# Redesigning a minibinder against ribulose-5-phosphate 4-epimerase

The target was ribulose-5-phosphate 4-epimerase from Gammaproteobacteria, an enzyme of pentose metabolism, possibly represented here by just one domain.

Target sequence: MTEQQLREEMVQIGASLFSRGYATGSAGNLSLLLPDGNLLATPTGACLGELQAQRLSVVTLQGEWISGDKPSKEVTFHRAVYLHNPACKAIVTCTATI

The binder was an 80-residue miniprotein.

Starting sequence: LHFYKNAHLLQRVSYEDDDDPENGILIEPHLDKDGSLSATIYTLRDGVITDVRFESSLKRAMRRYAGPSSKERFAELLQN

Predicted complex (target, then binder):
Amino acid sequence: MTEQQLREEMVQIGASLFSRGYATGSAGNLSLLLPDGNLLATPTGACLGELQAQRLSVVTLQGEWISGDKPSKEVTFHRAVYLHNPACKAIVTCTATI
Amino acid sequence: LHFYKNAHLLQRVSYEDDDDPENGILIEPHLDKDGSLSATIYTLRDGVITDVRFESSLKRAMRRYAGPSSKERFAELLQN
Repeated sequence: MTEQQLREEMVQIGASLFSRGYATGSAGNLSLLLPDGNLLATPTGACLGELQAQRLSVVTLQGEWISGDKPSKEVTFHRAVYLHNPACKAIVTCTATI
Repeated sequence: LHFYKNAHLLQRVSYEDDDDPENGILIEPHLDKDGSLSATIYTLRDGVITDVRFESSLKRAMRRYAGPSSKERFAELLQN
């Protein structure tokens, strides 16, 4: 998938999670692994139901903010998981009740 | 979420005011075939996963790592 397709996918995933009640307000965040090895991530304070594809954050696996709005602070631990498990392609952090 | 067959759902357990994203416990719940819930527990220290363990009961994992005394348990798990 292209980067643009992945940006659109992240917007759709965010909206779906929000509509199902897995995140309220600005809680929860997402990241996806891009084809170039960088991360596409939800910005700090973003509402998952109101993501904008062009404003999504791009961050290196080393934690460097490349473009988009300021990334969620939780991307720090997302990158640790991606580095630990090379098969991981996407991470969802949510506050869903168990 | 068919297109994310390798996707991981994480629930982060914050130590206190959750302003330290480089240290903590990550809980990844799993839904087993029989409908029961288990979890993988990651220990994060200074931005690196230093331990991975499996809990057969998600409820036990949440009670152990995210219960009323989670601050104390979190400190113990980080061990100096």

The site centered on the target's strand A90–T93 and the loop that followed it, flanked by one helix bearing I13 and another running through K73 to H84. The starting binder laid its first strand alongside the target's, with backbone hydrogen bonds from binder H8 and L10.

All structures and effects on binding described here came from computer prediction, not from experiment. Each step altered the incumbent, the best design up to that point, and was compared with it.

## Step 1: L10F

L10F was predicted to strengthen binding. Leucine on the binder's first strand had rested against target F77 and I91 while its backbone bonded to V92 and C94. Phenylalanine kept all of this and also reached target V81, suggesting that the ring better filled the hydrophobic space between helix and strand. The variant became the incumbent.

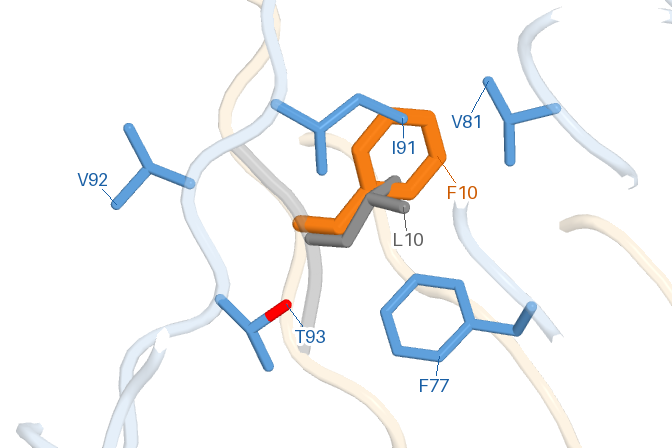
L10F beside target F77, V81, I91 and V92, with the old side chain in gray, the new one in orange and target residues in blue. Here and below, any dashes link polar atoms that lie close in one sampled model; the text goes by what most predictions agree on, which may be fewer bonds.

## Step 2: Y4F+R12F+P21R

Predicted affinity increased with Y4F+R12F+P21R. In the binder's first helix, Y4 had touched only target I13, whereas F4, with no hydroxyl to bury, nestled among M10, I13, L30, L32, A90 and V92. On the first strand, R12F gave up contact with target F77 and a salt bridge to E74. Loop residue R21 took over that bridge, although it sat near the like charge of target K73, and binder Y15 gained a hydrogen bond to E74. All three changes were carried forward, their individual contributions unresolved.

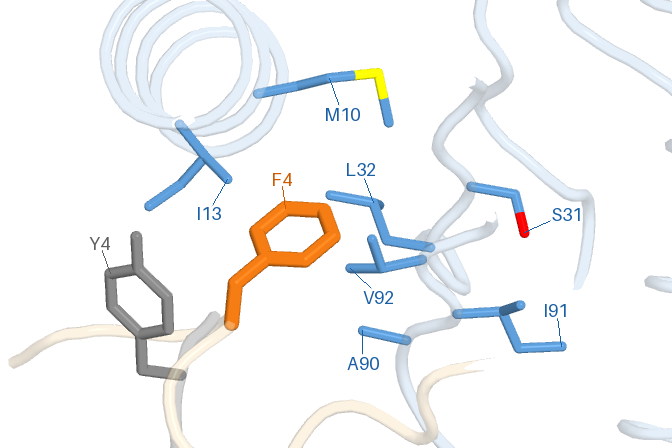
Y4F with target M10, I13, L32, A90 and V92.

## Step 3: I49M

I49M was predicted to destabilize the complex severely. Isoleucine on the binder's fourth strand had lain against target A80 and H84, but with methionine the binder could not be placed reliably. A compact, branched side chain may suit this helix surface better than a long, flexible one. I49 stayed.

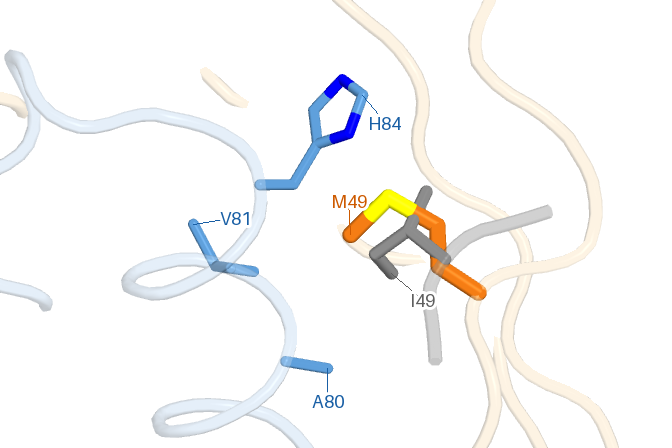
I49M near target A80, V81 and H84.

## Step 4: L78V

The L78V variant outperformed the incumbent in silico and replaced it. Neither leucine nor valine at this position in the binder's third helix made lasting contact with the target, and binder L44 lost its contact with target F77. The contacts did not explain the gain.

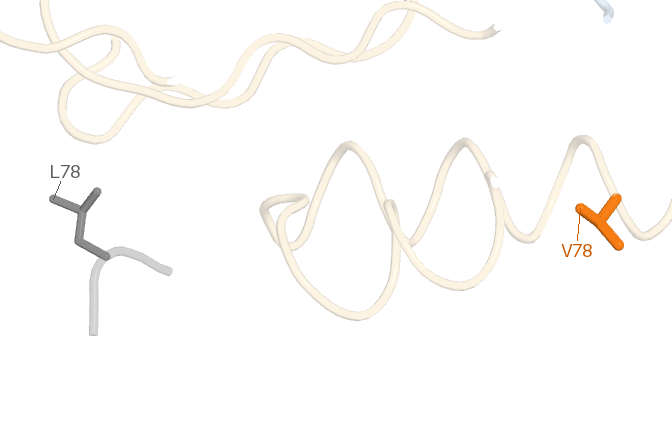
L78V, with the old binder laid onto the new pose and no target residue close enough to draw.

## Step 5: F4I

F4I was expected to reduce affinity. Of the broad hydrophobic patch covered by the binder's phenylalanine, isoleucine retained only target I13. The binder shifted, and its I49 lost touch with target V81. The smaller side chain probably could not span the gap between the target's helix and strands, and F4 was kept.

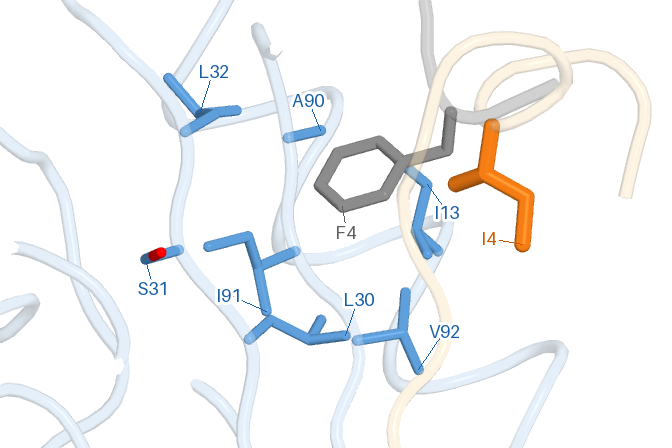
F4I with target I13, L30, L32, A90 and V92.

## Step 6: F4M+F10Y+L58A

Predicted affinity fell sharply with F4M+F10Y+L58A. Binder M4, like isoleucine before it, reached only target I13. Binder Y10 held on to target V81 and I91 but lost F77 and the backbone bond to C94, perhaps because its hydroxyl was awkward in that nonpolar space. Position 58, in the binder's second helix, only grazed target I98 either way. No single change could be blamed, and none was adopted.

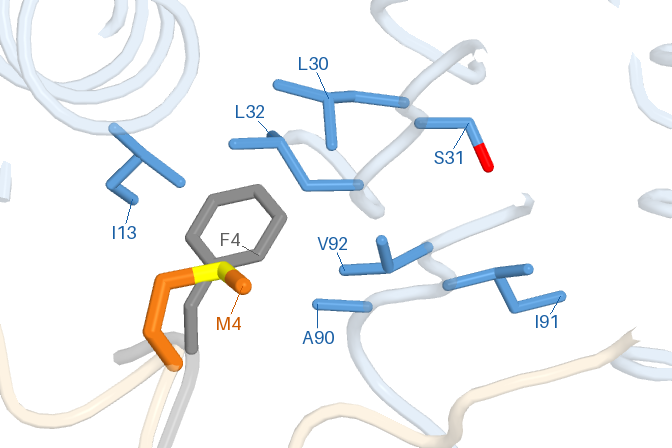
F4M with target I13, L30, L32, A90 and V92.

## Step 7: Q11E+Y15P+R21P

Q11E+Y15P+R21P was predicted to weaken binding greatly. On the binder's first strand, Q11 had donated a hydrogen bond to the backbone of target A96, which a charged glutamate cannot do. The prolines removed both the hydrogen bond from binder Y15 and the salt bridge from binder R21 to target E74, with P21 lying against K73 and T76 instead. Any of these losses could have mattered, and the incumbent stood.

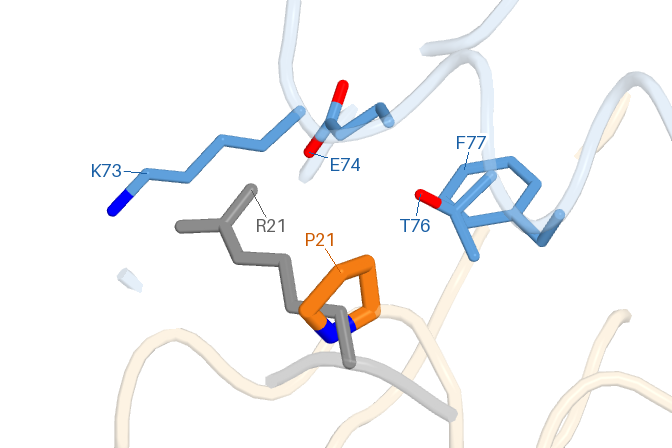
R21P with target K73, E74, T76 and F77.

## Step 8: G47L

G47L underperformed by a wide margin in silico. The glycine sat in a binder loop, just brushing target R79 and A80, and the leucine variant had no dependable bound structure. Leucine may have crowded the target's helix or strained a turn that needed glycine's flexibility. G47 was retained.

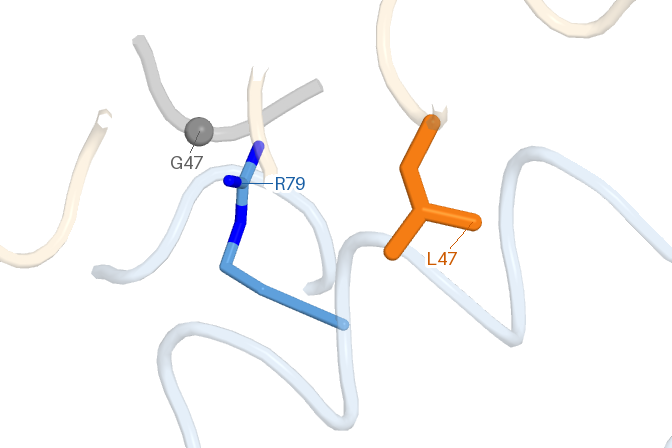
G47L near target R79, with the variant laid onto the earlier design's pose.

## Step 9: L9Y+L77E

L9Y+L77E was predicted to stabilize the complex. On the binder's first strand, Y9 kept leucine's contact with target V92 but not with C94. In the third helix, L77 had hardly reached target T97, whereas E77 hydrogen-bonded to both its side chain and its backbone. Binder Q11 also bonded to T97 and settled against target C94 and A96. Better polar pairing with this loop was a plausible explanation, though neither change was tested alone. Both entered the incumbent.

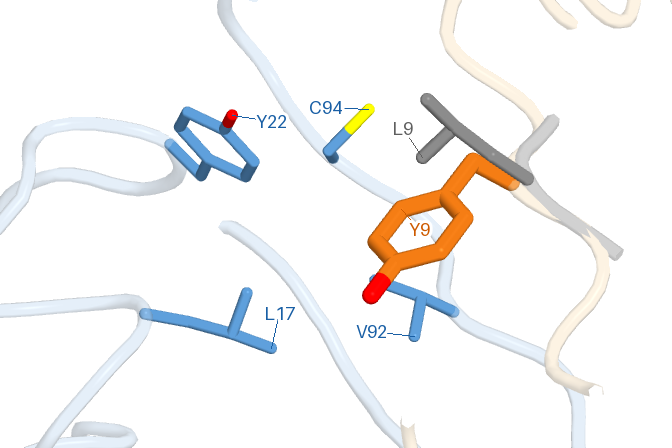
L9Y with target L17, Y22, V92 and C94.

## Step 10: S14K+Y15P

S14K+Y15P was expected to reduce affinity substantially. Binder S14 had made no lasting target contact, but in a shifted pose K14 touched target T95 and formed backbone bonds with A96 and I98. Meanwhile binder P15 lost the hold on target E74, F10 left target F77, and Q11 lost its bond to target T97. The new strand pairing apparently did not compensate, and the pair was discarded.

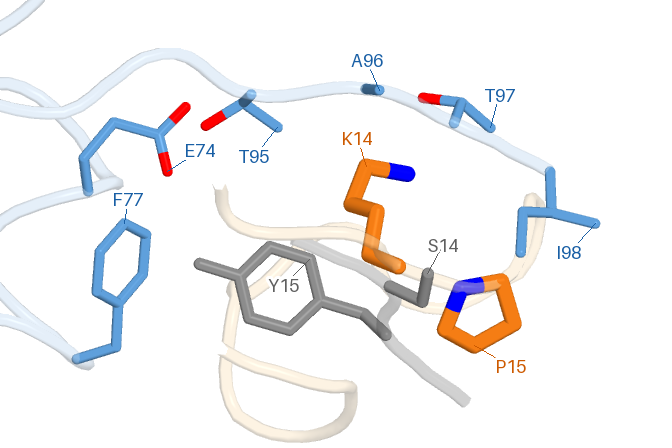
S14K+Y15P with target E74, F77, T95, A96, T97 and I98.

## Step 11: S14K

With S14K alone, predicted affinity decreased steeply. Neither side chain engaged the target, yet binder Q11 lost contact with target C94 and binder E77 lost a hydrogen bond to target T97. The cost seemed indirect, perhaps a disturbance of how the binder met that loop. S14 remained.

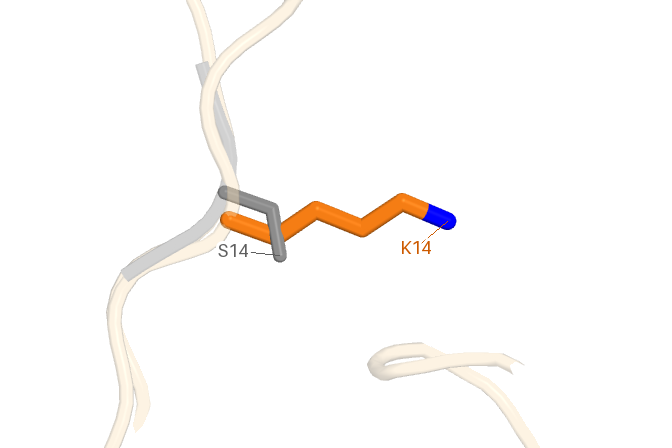
S14K, with no target residue close enough to draw.

## Step 12: Y9F+Y15P

Y9F+Y15P was predicted to destabilize the complex markedly. Binder F9 added target C94 to its contact with V92, but P15 again left target E74 without the tyrosine's hydrogen bond. Binder F10 also lost target F77 and its backbone bond to C94. The proline was a likely culprit, although this pair could not establish that. The incumbent was unchanged.

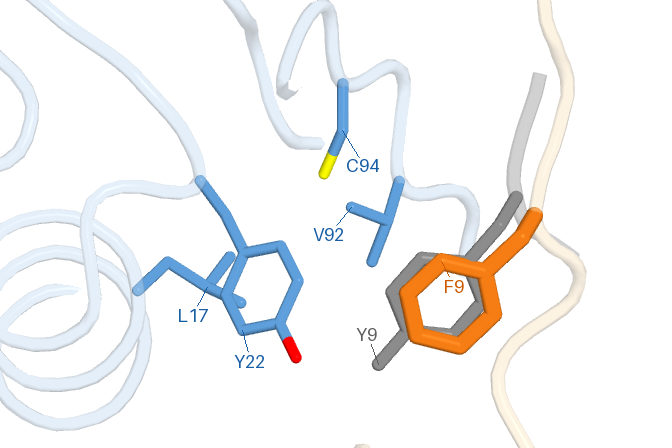
Y9F with target L17, Y22, V92 and C94.

## Step 13: S14K+R73D

Binding was predicted to weaken considerably with S14K+R73D. Binder position 14 still made no lasting target contact. In the binder's third helix, R73 had hydrogen-bonded to the backbone of target T95, and the short, acidic aspartate could not replace that donor. Binder Q11 also lost its bond to target T97. Since S14K was already very costly alone, the share due to R73D was unclear. Neither was kept.

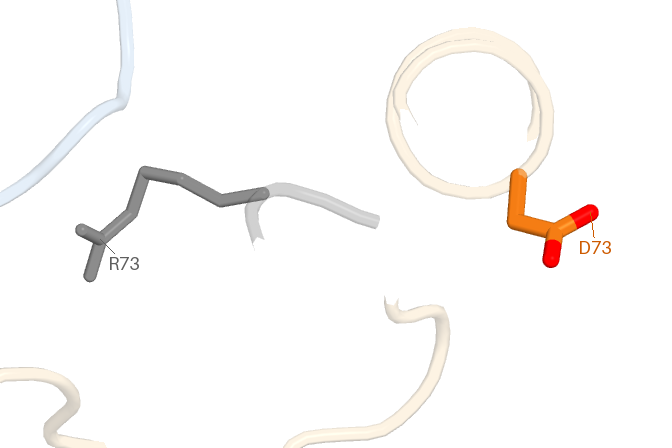
R73D, with the old binder laid onto the new pose and no target residue close enough to draw.

## Step 14: Y9F+S14K+Y15P

In silico, Y9F+S14K+Y15P heavily underperformed the incumbent. Binder F9 touched target V92 just as tyrosine had. The rest echoed step 10: the pose moved, binder K14 paired with the backbone of target A96 and I98, and the contacts of binder Y15 with target E74 and binder F10 with target F77 disappeared. Removing the hydroxyl at position 9 offered no rescue, and the variant was set aside.

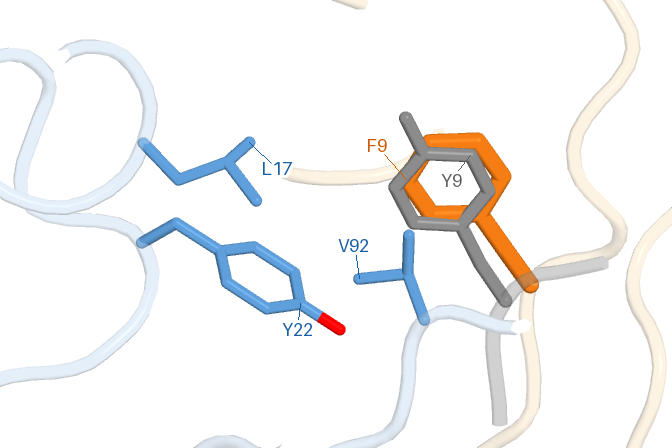
Y9F with target L17, Y22 and V92.

## Step 15: H8Q+R21A

H8Q+R21A was expected to lower affinity by a large amount. On the binder's first strand, Q8 preserved histidine's contact with target C88 and backbone bonds to A90 and V92, and added a hydrogen bond to N85. Binder A21, however, could not bridge to target E74, and a new salt bridge from binder D19 to target K73 apparently did not make up for it. The contacts pointed toward R21A without isolating it. Both changes were dropped.

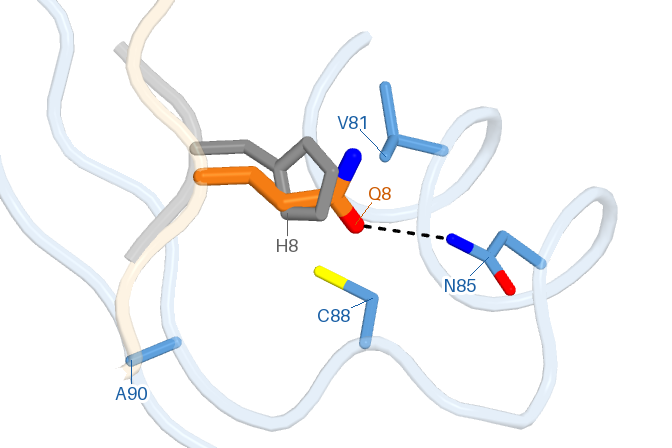
H8Q with target V81, N85, C88 and A90.

## Step 16: S14K+F54R+S56K

Predicted affinity decreased with S14K+F54R+S56K, though less drastically than with S14K alone. None of these binder positions, including 54 on the fourth strand and 56 in the following loop, engaged the target before or after. Binder Q11 again lost target C94, and binder E77 lost a bond to target T97. The contacts gave no reason for the milder penalty, and the incumbent held.

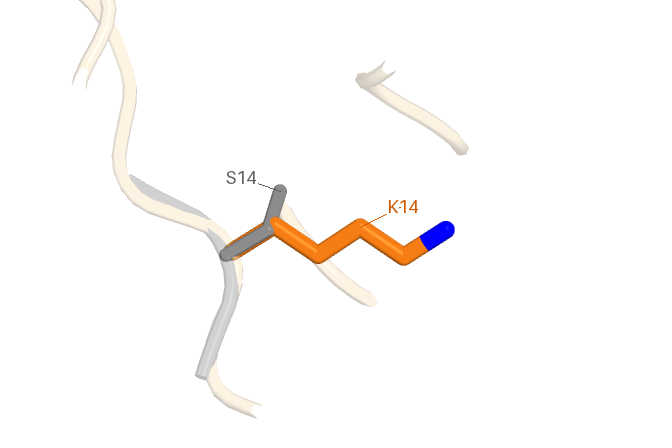
S14K, with no target residue near enough to be shown.

## Step 17: Y9L+Q11E+R21I

Y9L+Q11E+R21I was predicted to weaken binding severely. Binder L9 still touched target V92, but E11 merely skimmed C94 and A96 and lacked glutamine's bond to T97. Binder I21 lay against target K73 and T76, with no charge to offer E74. Polar links were thus lost at both the target's loop and its helix, which could account for the result. The changes were not retained.

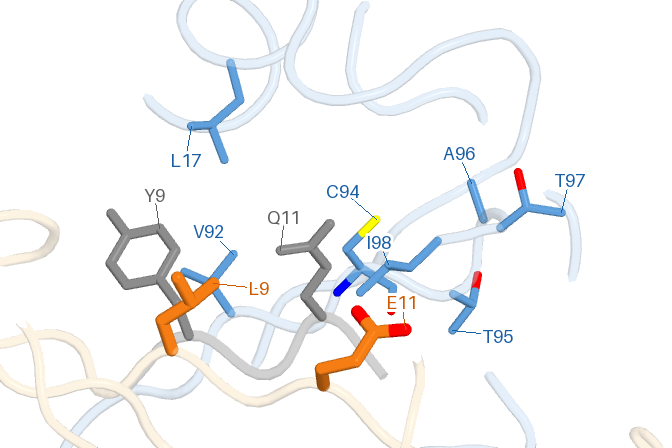
Q11E and Y9L with target L17, V92, C94, A96 and T97.

## Step 18: Y15P

Y15P alone was predicted to destabilize the complex strongly. The binder's tyrosine had both leaned on and hydrogen-bonded to target E74, and proline did neither. Binder V13 also lost target F77, and Q11 lost target C94 and A96. Lacking a backbone amide hydrogen, proline may have distorted the strand as well. This change was sufficient for a large penalty, consistent with every combination that contained it, and Y15 stayed.

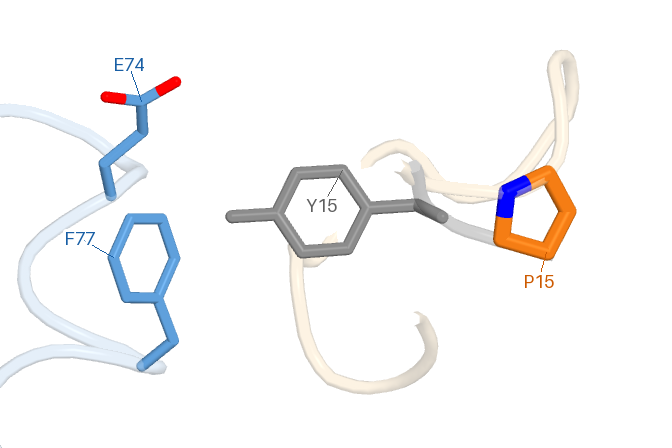
Y15P with target E74 and F77.

## Y4F+L9Y+L10F+R12F+P21R+L77E+L78V

The best design was the incumbent from step 9, which carried these seven changes. It far outperformed the starting binder in silico, and its interface was predicted with confidence.

Final sequence: LHFFKNAHYFQFVSYEDDDDRENGILIEPHLDKDGSLSATIYTLRDGVITDVRFESSLKRAMRRYAGPSSKERFAEEVQN

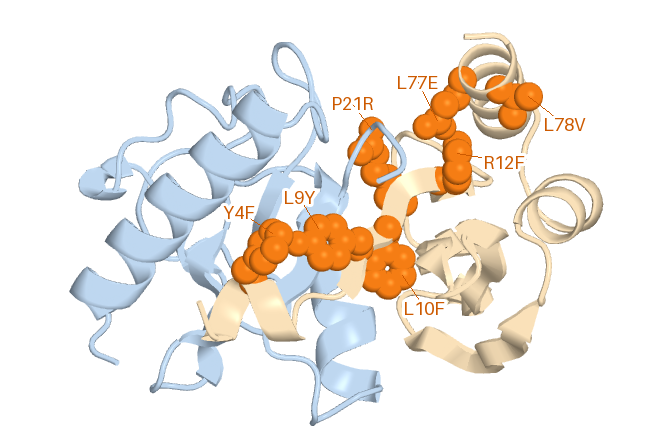
The whole final complex, with the target in pale blue, the binder in pale orange and side chains that differ from the start as orange spheres.

## What the predictions favored

The predictions favored a binder strand paired through positions 8 and 10 with the backbone of target A90, V92 and C94, with hydrophobic side chains on either flank. Phenylalanine was preferred at binder position 10, against target F77, V81 and I91, and branched I49 against target A80, V81 and H84. At binder position 4, phenylalanine was preferred to isoleucine, although in the final model it touched only target I13, while binder F3 covered I13, L32 and A90.

Around this core, the favored designs supplied polar partners. Binder Y15 and R21 gave target E74 a hydrogen bond and a positive charge, while binder Q11, R73 and E77 bonded to the target's loop at T95 and T97. Of these positions, only 15 was tested alone.

The clearest changes to avoid were proline at binder position 15, lysine at 14, leucine in place of G47 and methionine in place of I49. Glutamate at 11, aspartate at 73 and loss of R21 were disfavored only in combinations. Positions away from the target also deserved care, since L78V raised predicted affinity and S14K lowered it without either making lasting contact.